Engineer: The target is RNA 2',3'-cyclic phosphodiesterase from Nannocystis: MPRLFIGIDLPEGVDDHLEMMCYGLPEARWEGADKFHLTLRFIGEVDGRVHREIVDALQELDSPSFMLGLKGMGVFPPRGVPTSVWAGLADPGPVIALRQKVDACLRKVPDVPPDPRKFTPHVTIARVGDCELDDVMVYLTEHALMRTELFPVERVLLFSSTKTHRGSAYRIEAAFPLRPV

The starting design is a 94-residue minibinder: MDFEKMSNEELLERMRELAPEVKRLAKERGEELILDKSLFSDDGASNPDFALFMKFSVKAIQEKYGLSMREAVKFFRKAYKPENAKELAEIFIQ

Folding the sequences together gives this model.
């Protein structure tokens, strides 16, 4: 069964900007332009009934649209051996508020439990678990001043992810508009 | 400089000596580097300002001790570890 997650896609100009950063780190596994996204909430594998309940619950999402920009770089995990590097947000407040609204909708779906993990909004650039630690740290230093122009966030997407021999393939299952402001 | 053989206390004393330079470098570039407890917590590298903090720390290390980029990154990484979180916060936030 495909894995579901809720997120925000990025405009082509931002994808292009991030794609230009996808070099100079040996053994990195780059996400690539057609996979960049901001995850609001992981869900995982669900059956068709739960999938429909999620879509129905998200129809009730009522949250304003906003402008978003990417800024800065980080890693997961924050200490020890990094496994991913990511771009941060210039102003995470509206995204955090949107995540709270999404979680409120999902509370109406009993088979989707709350996610207790701290929400750190980010856009993954690469998986770096096979990289030398010092190479990762140099990469972060070189891109520490990264920022993009602001872009509008006007919808939330339900994605499915399936594994292929070339990695994960993402599909948009549904879209939920945000309120114009 | 042979930072590989420094004790943890020596590494922290060097970071204390570097702290004014780190703050100066960030300010001179016009970058808003917010030095607060989140940078020095267990999830500090999840702070989006972490890479900026590391950038200016590495630059200060290079300038003060004449180290290469890779040497300065190693120095920073040895000093910036969970055991040092409290003392690094005291050094950089004050």

Where does it sit?

Analyst: Binder A51, M54 and K55 in helix 2 cover a largely nonpolar target patch of M73, M137, L140, T141, A144 and L145. Helix 3 brings positive side chains to target D134 and D135, and a binder loop runs along target V75, F76, P78 and R79. All structures and binding effects here are predictions, not experimental findings.

Engineer: The first round makes E31→D and F40→D in the binder. What happens?

Analyst: Predicted affinity falls. Both are loop positions. E31 rests against target L145, whereas the shorter aspartate only grazes target K71. Position 40 skims target R79 either way. Binder R29 picks up L145, but losses elsewhere include binder D43's salt bridge to target K118. Neither mutation can be blamed alone.

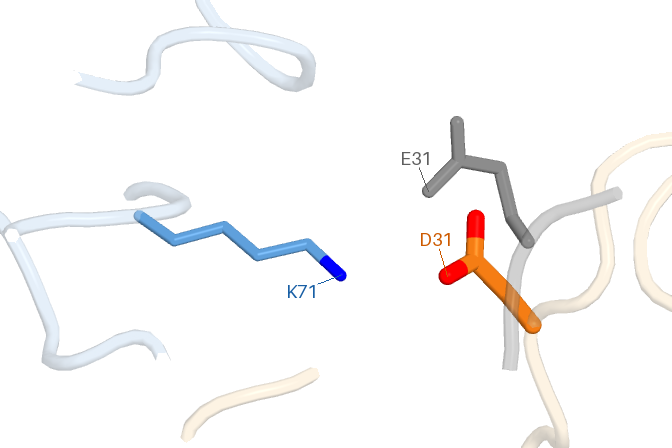
E31→D near target K71, with the old side chain gray, the new one orange and target residues blue. These views use one predicted model apiece and draw its polar contacts as dashes; the text counts only contacts that most of the models share.

Engineer: What about K74→R in helix 3?

Analyst: Computed binding is about unchanged. Lysine lies against target D134, and arginine forms a salt bridge with it. An exposed ion pair may gain little over contact with water. The starting sequence remains the working design.

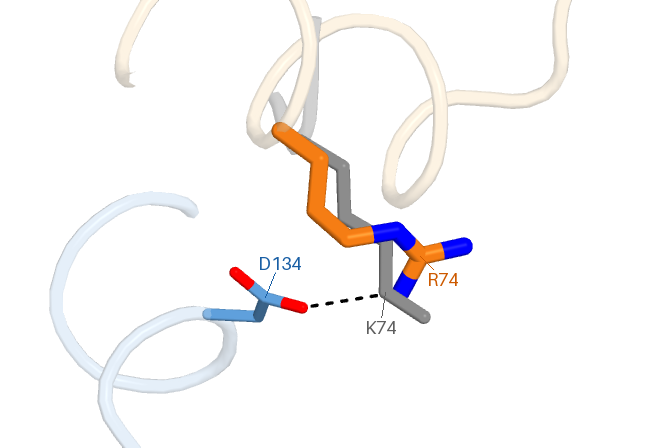
K74→R beside target D134.

Engineer: And A51→M with Y80→W?

Analyst: That is expected to be a much weaker binder. A51 nestles among target M73, L140 and A144, while loop residue Y80 brushes target R79. The variant cannot be placed reliably, so its contacts are unknown. Crowding at 51 is plausible, but this pair does not isolate it.

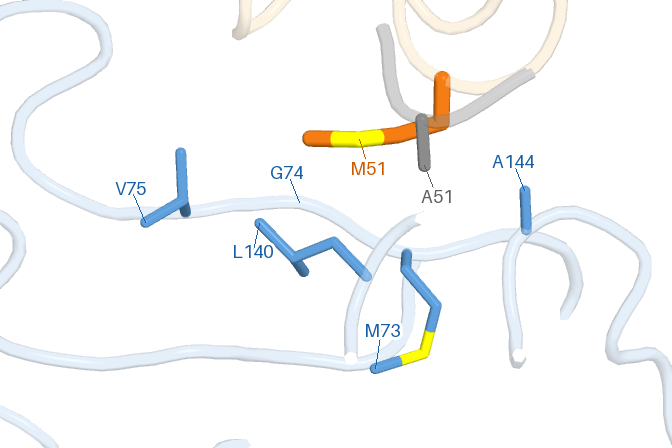
A51→M with target M73, G74, V75, L140 and A144.

Engineer: How do D42→W and D43→Y fare in the loop?

Analyst: Predicted affinity falls sharply. Originally D42 lightly touches target P78 and R79, and D43 pairs with target K118. No dependable binding arrangement emerges afterward. Bulky aromatics may suit this positively charged area less well than small acids, though their separate effects are unknown.

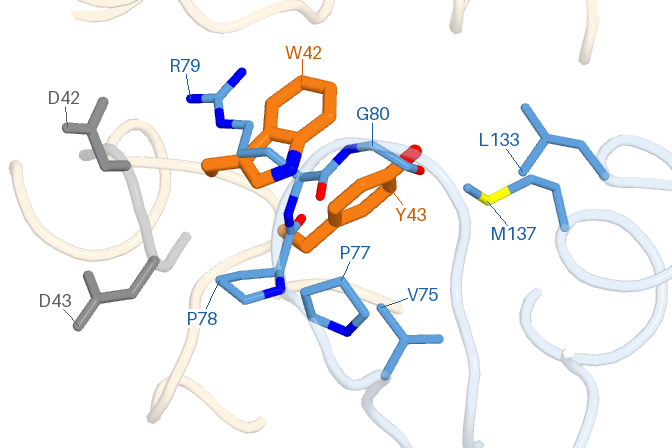
D42→W and D43→Y overlaid on the earlier pose, near target V75, P78, R79 and M137.

Engineer: What does A51→L do by itself?

Analyst: It is expected to hurt badly. Alanine's fit against target M73, L140 and A144 gives way to an uncertain placement of the binder. Together with the methionine variant, this suggests that the spot, although nonpolar, has room only for a small side chain.

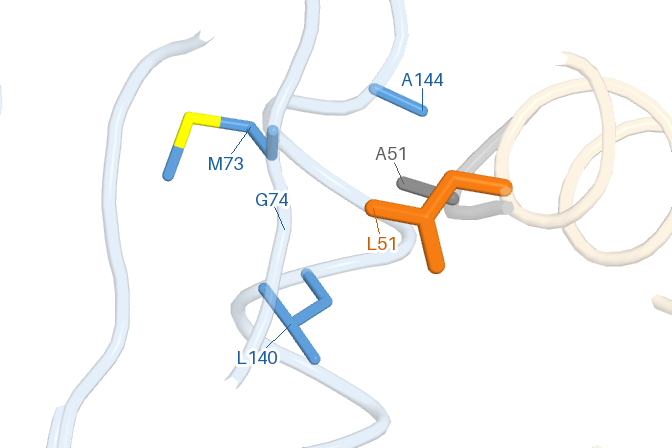
A51→L with target M73, G74, L140 and A144.

Engineer: Next is F40→I in the loop.

Analyst: Computed binding goes down. Phenylalanine and isoleucine both make only glancing contact with target R79, so the contacts do not explain the drop.

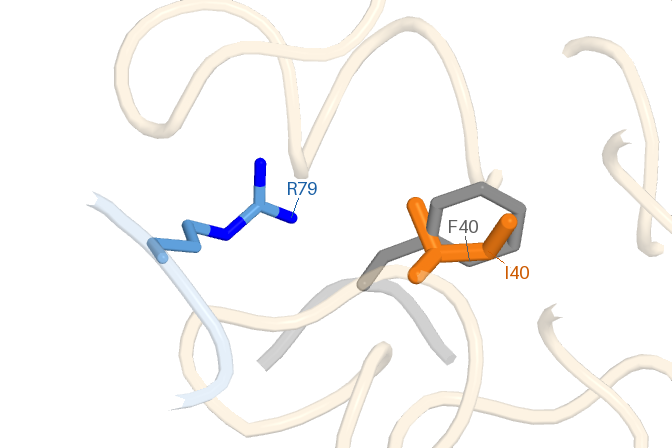
F40→I beside target R79.

Engineer: And F40→Q?

Analyst: This is expected to be a weaker binder too. Glutamine has no lasting target contact. Binder E31 gains a salt bridge to target K71 and binder P48 meets target W86, but the backbone hydrogen bond between binder A45 and target V75 disappears. Phenylalanine may help shape the loop, which would fit all three replacements.

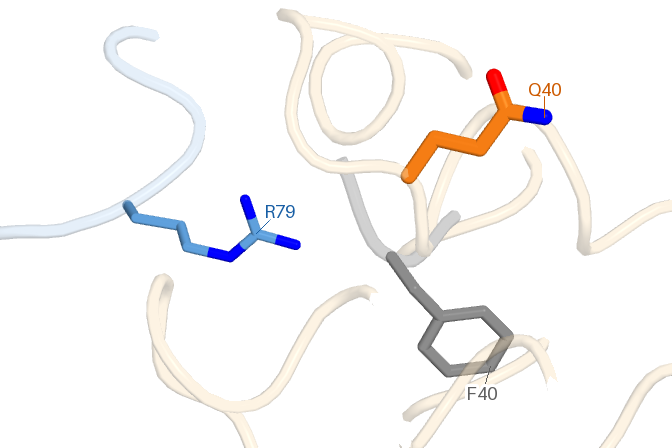
F40→Q near target R79.

Engineer: What comes of M54→Q with K81→W?

Analyst: Predicted affinity falls, so the working design is still the original. Methionine lies against target M137 and L140, while glutamine hydrogen-bonds to target T141 and the M137 backbone. Loop position 81 loses its faint touch on target R79. The new bonds may not repay the cost of burying a polar amide, but either mutation could be responsible.

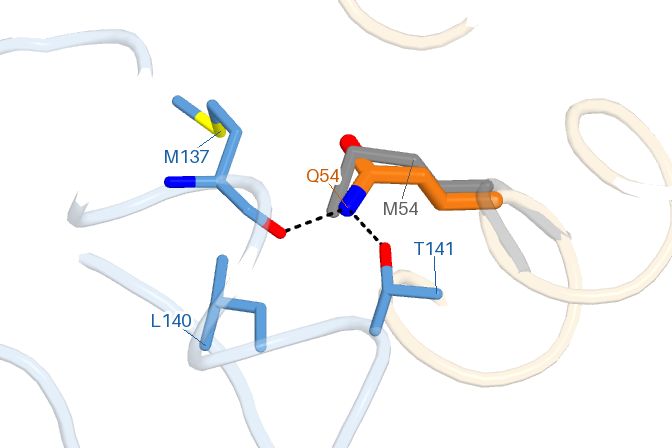
M54→Q with target M137, L140 and T141.

Engineer: What about M54→L?

Analyst: It is expected to be a much stronger binder, and it becomes the working design. Leucine keeps the contacts with target M137 and L140 and adds T141. Binder S46 also gains a hydrogen bond to the backbone of target V75. The branched, less flexible side chain probably fits this nonpolar surface more snugly.

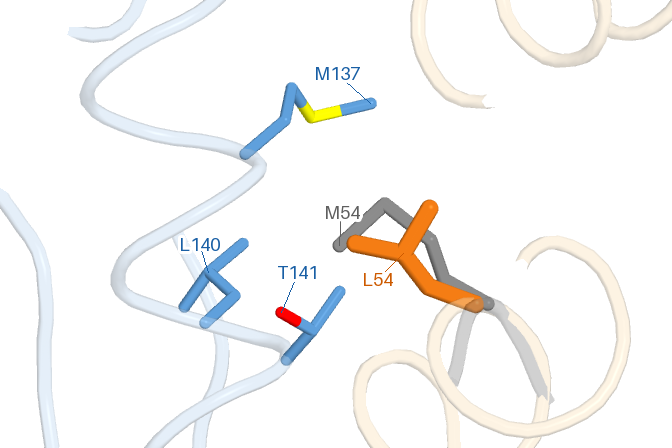
M54→L with target M137, L140 and T141.

Engineer: On that background, what does R29→L in helix 1 do?

Analyst: Computed binding holds roughly level, and the mutation is not kept. Arginine has no consistent target partner, while leucine reaches target L145. That contact may be too peripheral to matter.

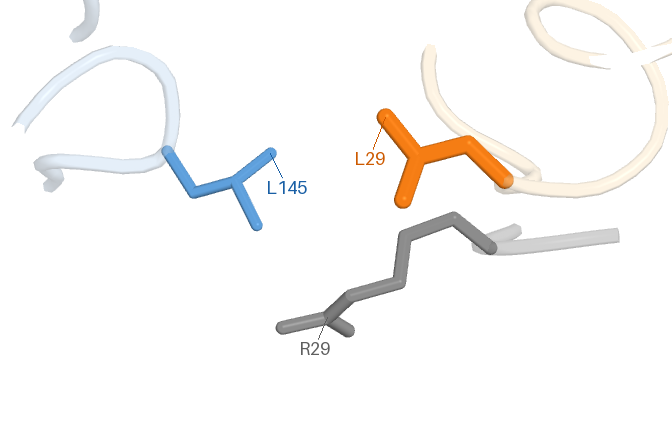
R29→L beside target L145.

Engineer: How about S46→I in the loop?

Analyst: That is expected to hurt. Serine bonds to the target V75 backbone and touches target F76 and W86. With isoleucine the binder shifts: residue 46 meets target M73 and L140, with a backbone hydrogen bond to M73. Binder F40 moves onto target V75, M137 and L140, and binder F50 loses L140. The bulkier, branched residue seems to fit the original arrangement poorly.

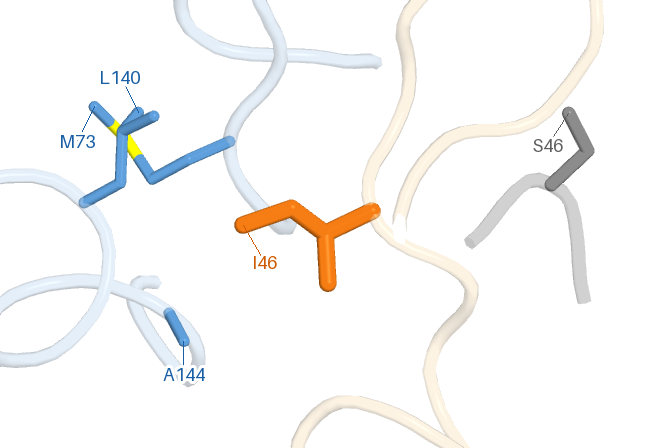
S46→I with target M73, L140 and A144, the old binder overlaid on the new pose.

Engineer: And R77→H in helix 3?

Analyst: Predicted affinity hardly moves, so the working design stays. Arginine touches target L133 and M137 and forms a salt bridge with target D134. Histidine touches target G80 and L133, which suggests that this bridge is dispensable.

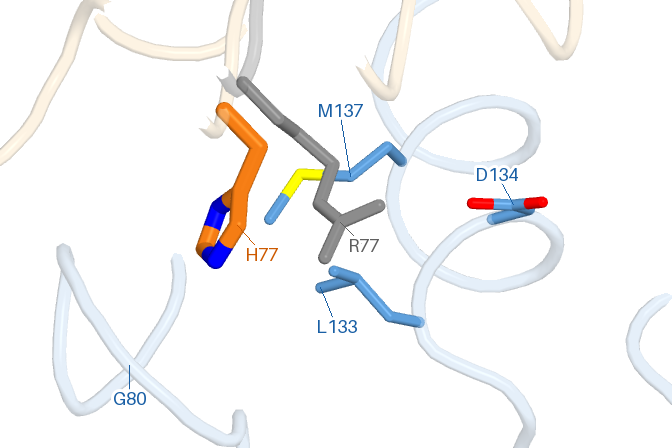
R77→H with target G80, L133, D134 and M137.

Engineer: What does S46→N give?

Analyst: Much the same computed binding, and serine is retained. Asparagine lacks the bond to target V75, but keeps target F76 and W86 and adds P78. Staying against these aromatics may matter more than that particular hydrogen bond.

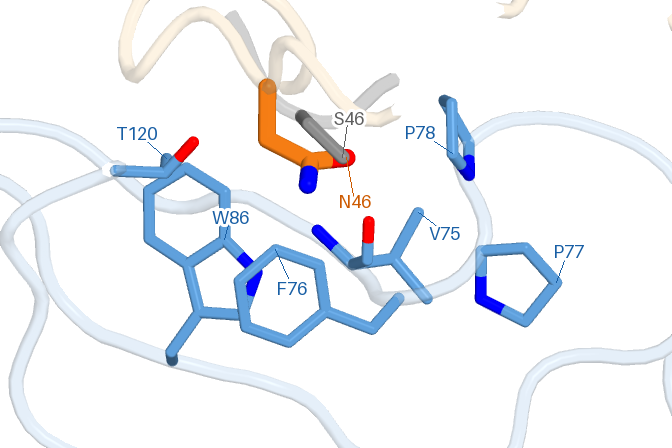
S46→N with target V75, F76, P78 and W86.

Engineer: This round combines M69→K and R77→M in helix 3. What is the result?

Analyst: Predicted affinity rises, and both join the working design. Position 69 skims target V138 and T141, and as lysine also E142. M77 keeps target M137 but gives up L133 and the D134 salt bridge, which binder K74 now makes. Lysine may suit the acidic surroundings and methionine the nonpolar neighbor, but the credit cannot be divided.

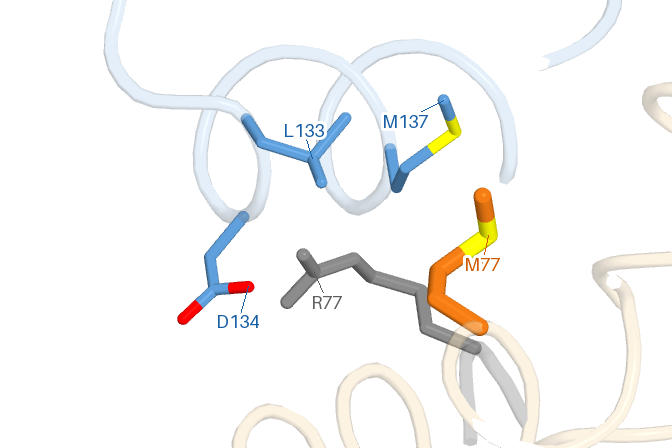
R77→M with target L133, D134 and M137.

Engineer: And R70→E in the same helix?

Analyst: Computed binding goes down, so arginine stays. Its salt bridge to target D135 is lost, and glutamate finds no stable partner, probably because the acidic surface repels it. A new hydrogen bond from binder K55 to the target T141 backbone apparently does not compensate.

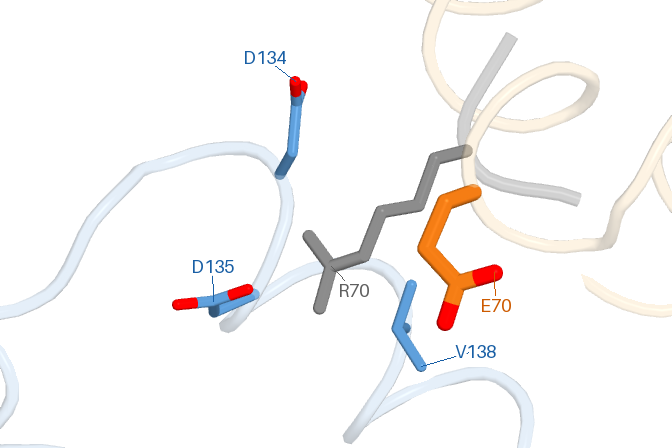
R70→E near target D134, D135 and V138.

Engineer: Which design comes out best overall?

Analyst: The one carrying M54→L, M69→K and R77→M, which is expected to be a much stronger binder than the start and has a confidently predicted interface: MDFEKMSNEELLERMRELAPEVKRLAKERGEELILDKSLFSDDGASNPDFALFLKFSVKAIQEKYGLSKREAVKFFMKAYKPENAKELAEIFIQ

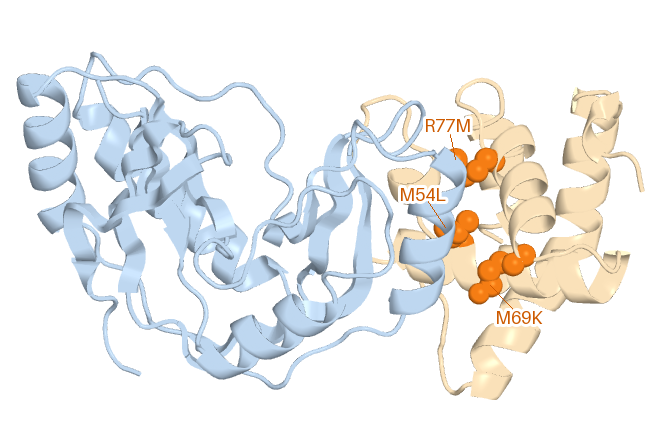
The final complex, with the target pale blue, the binder pale orange and the mutated side chains as orange spheres.

Engineer: So what does this target want from a binder?

Analyst: The predictions favor a closely fitted nonpolar center on helix 2. That means a small alanine at binder position 51 against target M73, L140 and A144, and leucine at 54 against target M137, L140 and T141, with binder F50 and K55 alongside.

On helix 3, they favor a positive residue at 70 facing target D135, and accept lysine or arginine at 74 facing target D134. Lysine at 69 and methionine at 77 are favored as a pair. In the binder loop, they prefer phenylalanine at 40 and a compact polar residue, serine or asparagine, at 46.

They disfavor bulk at 51, isoleucine at 46, negative charge at 70, aromatics replacing both aspartates at 42 and 43, and possibly a polar residue at 54. An added salt bridge or peripheral contact does not by itself ensure that predicted affinity rises.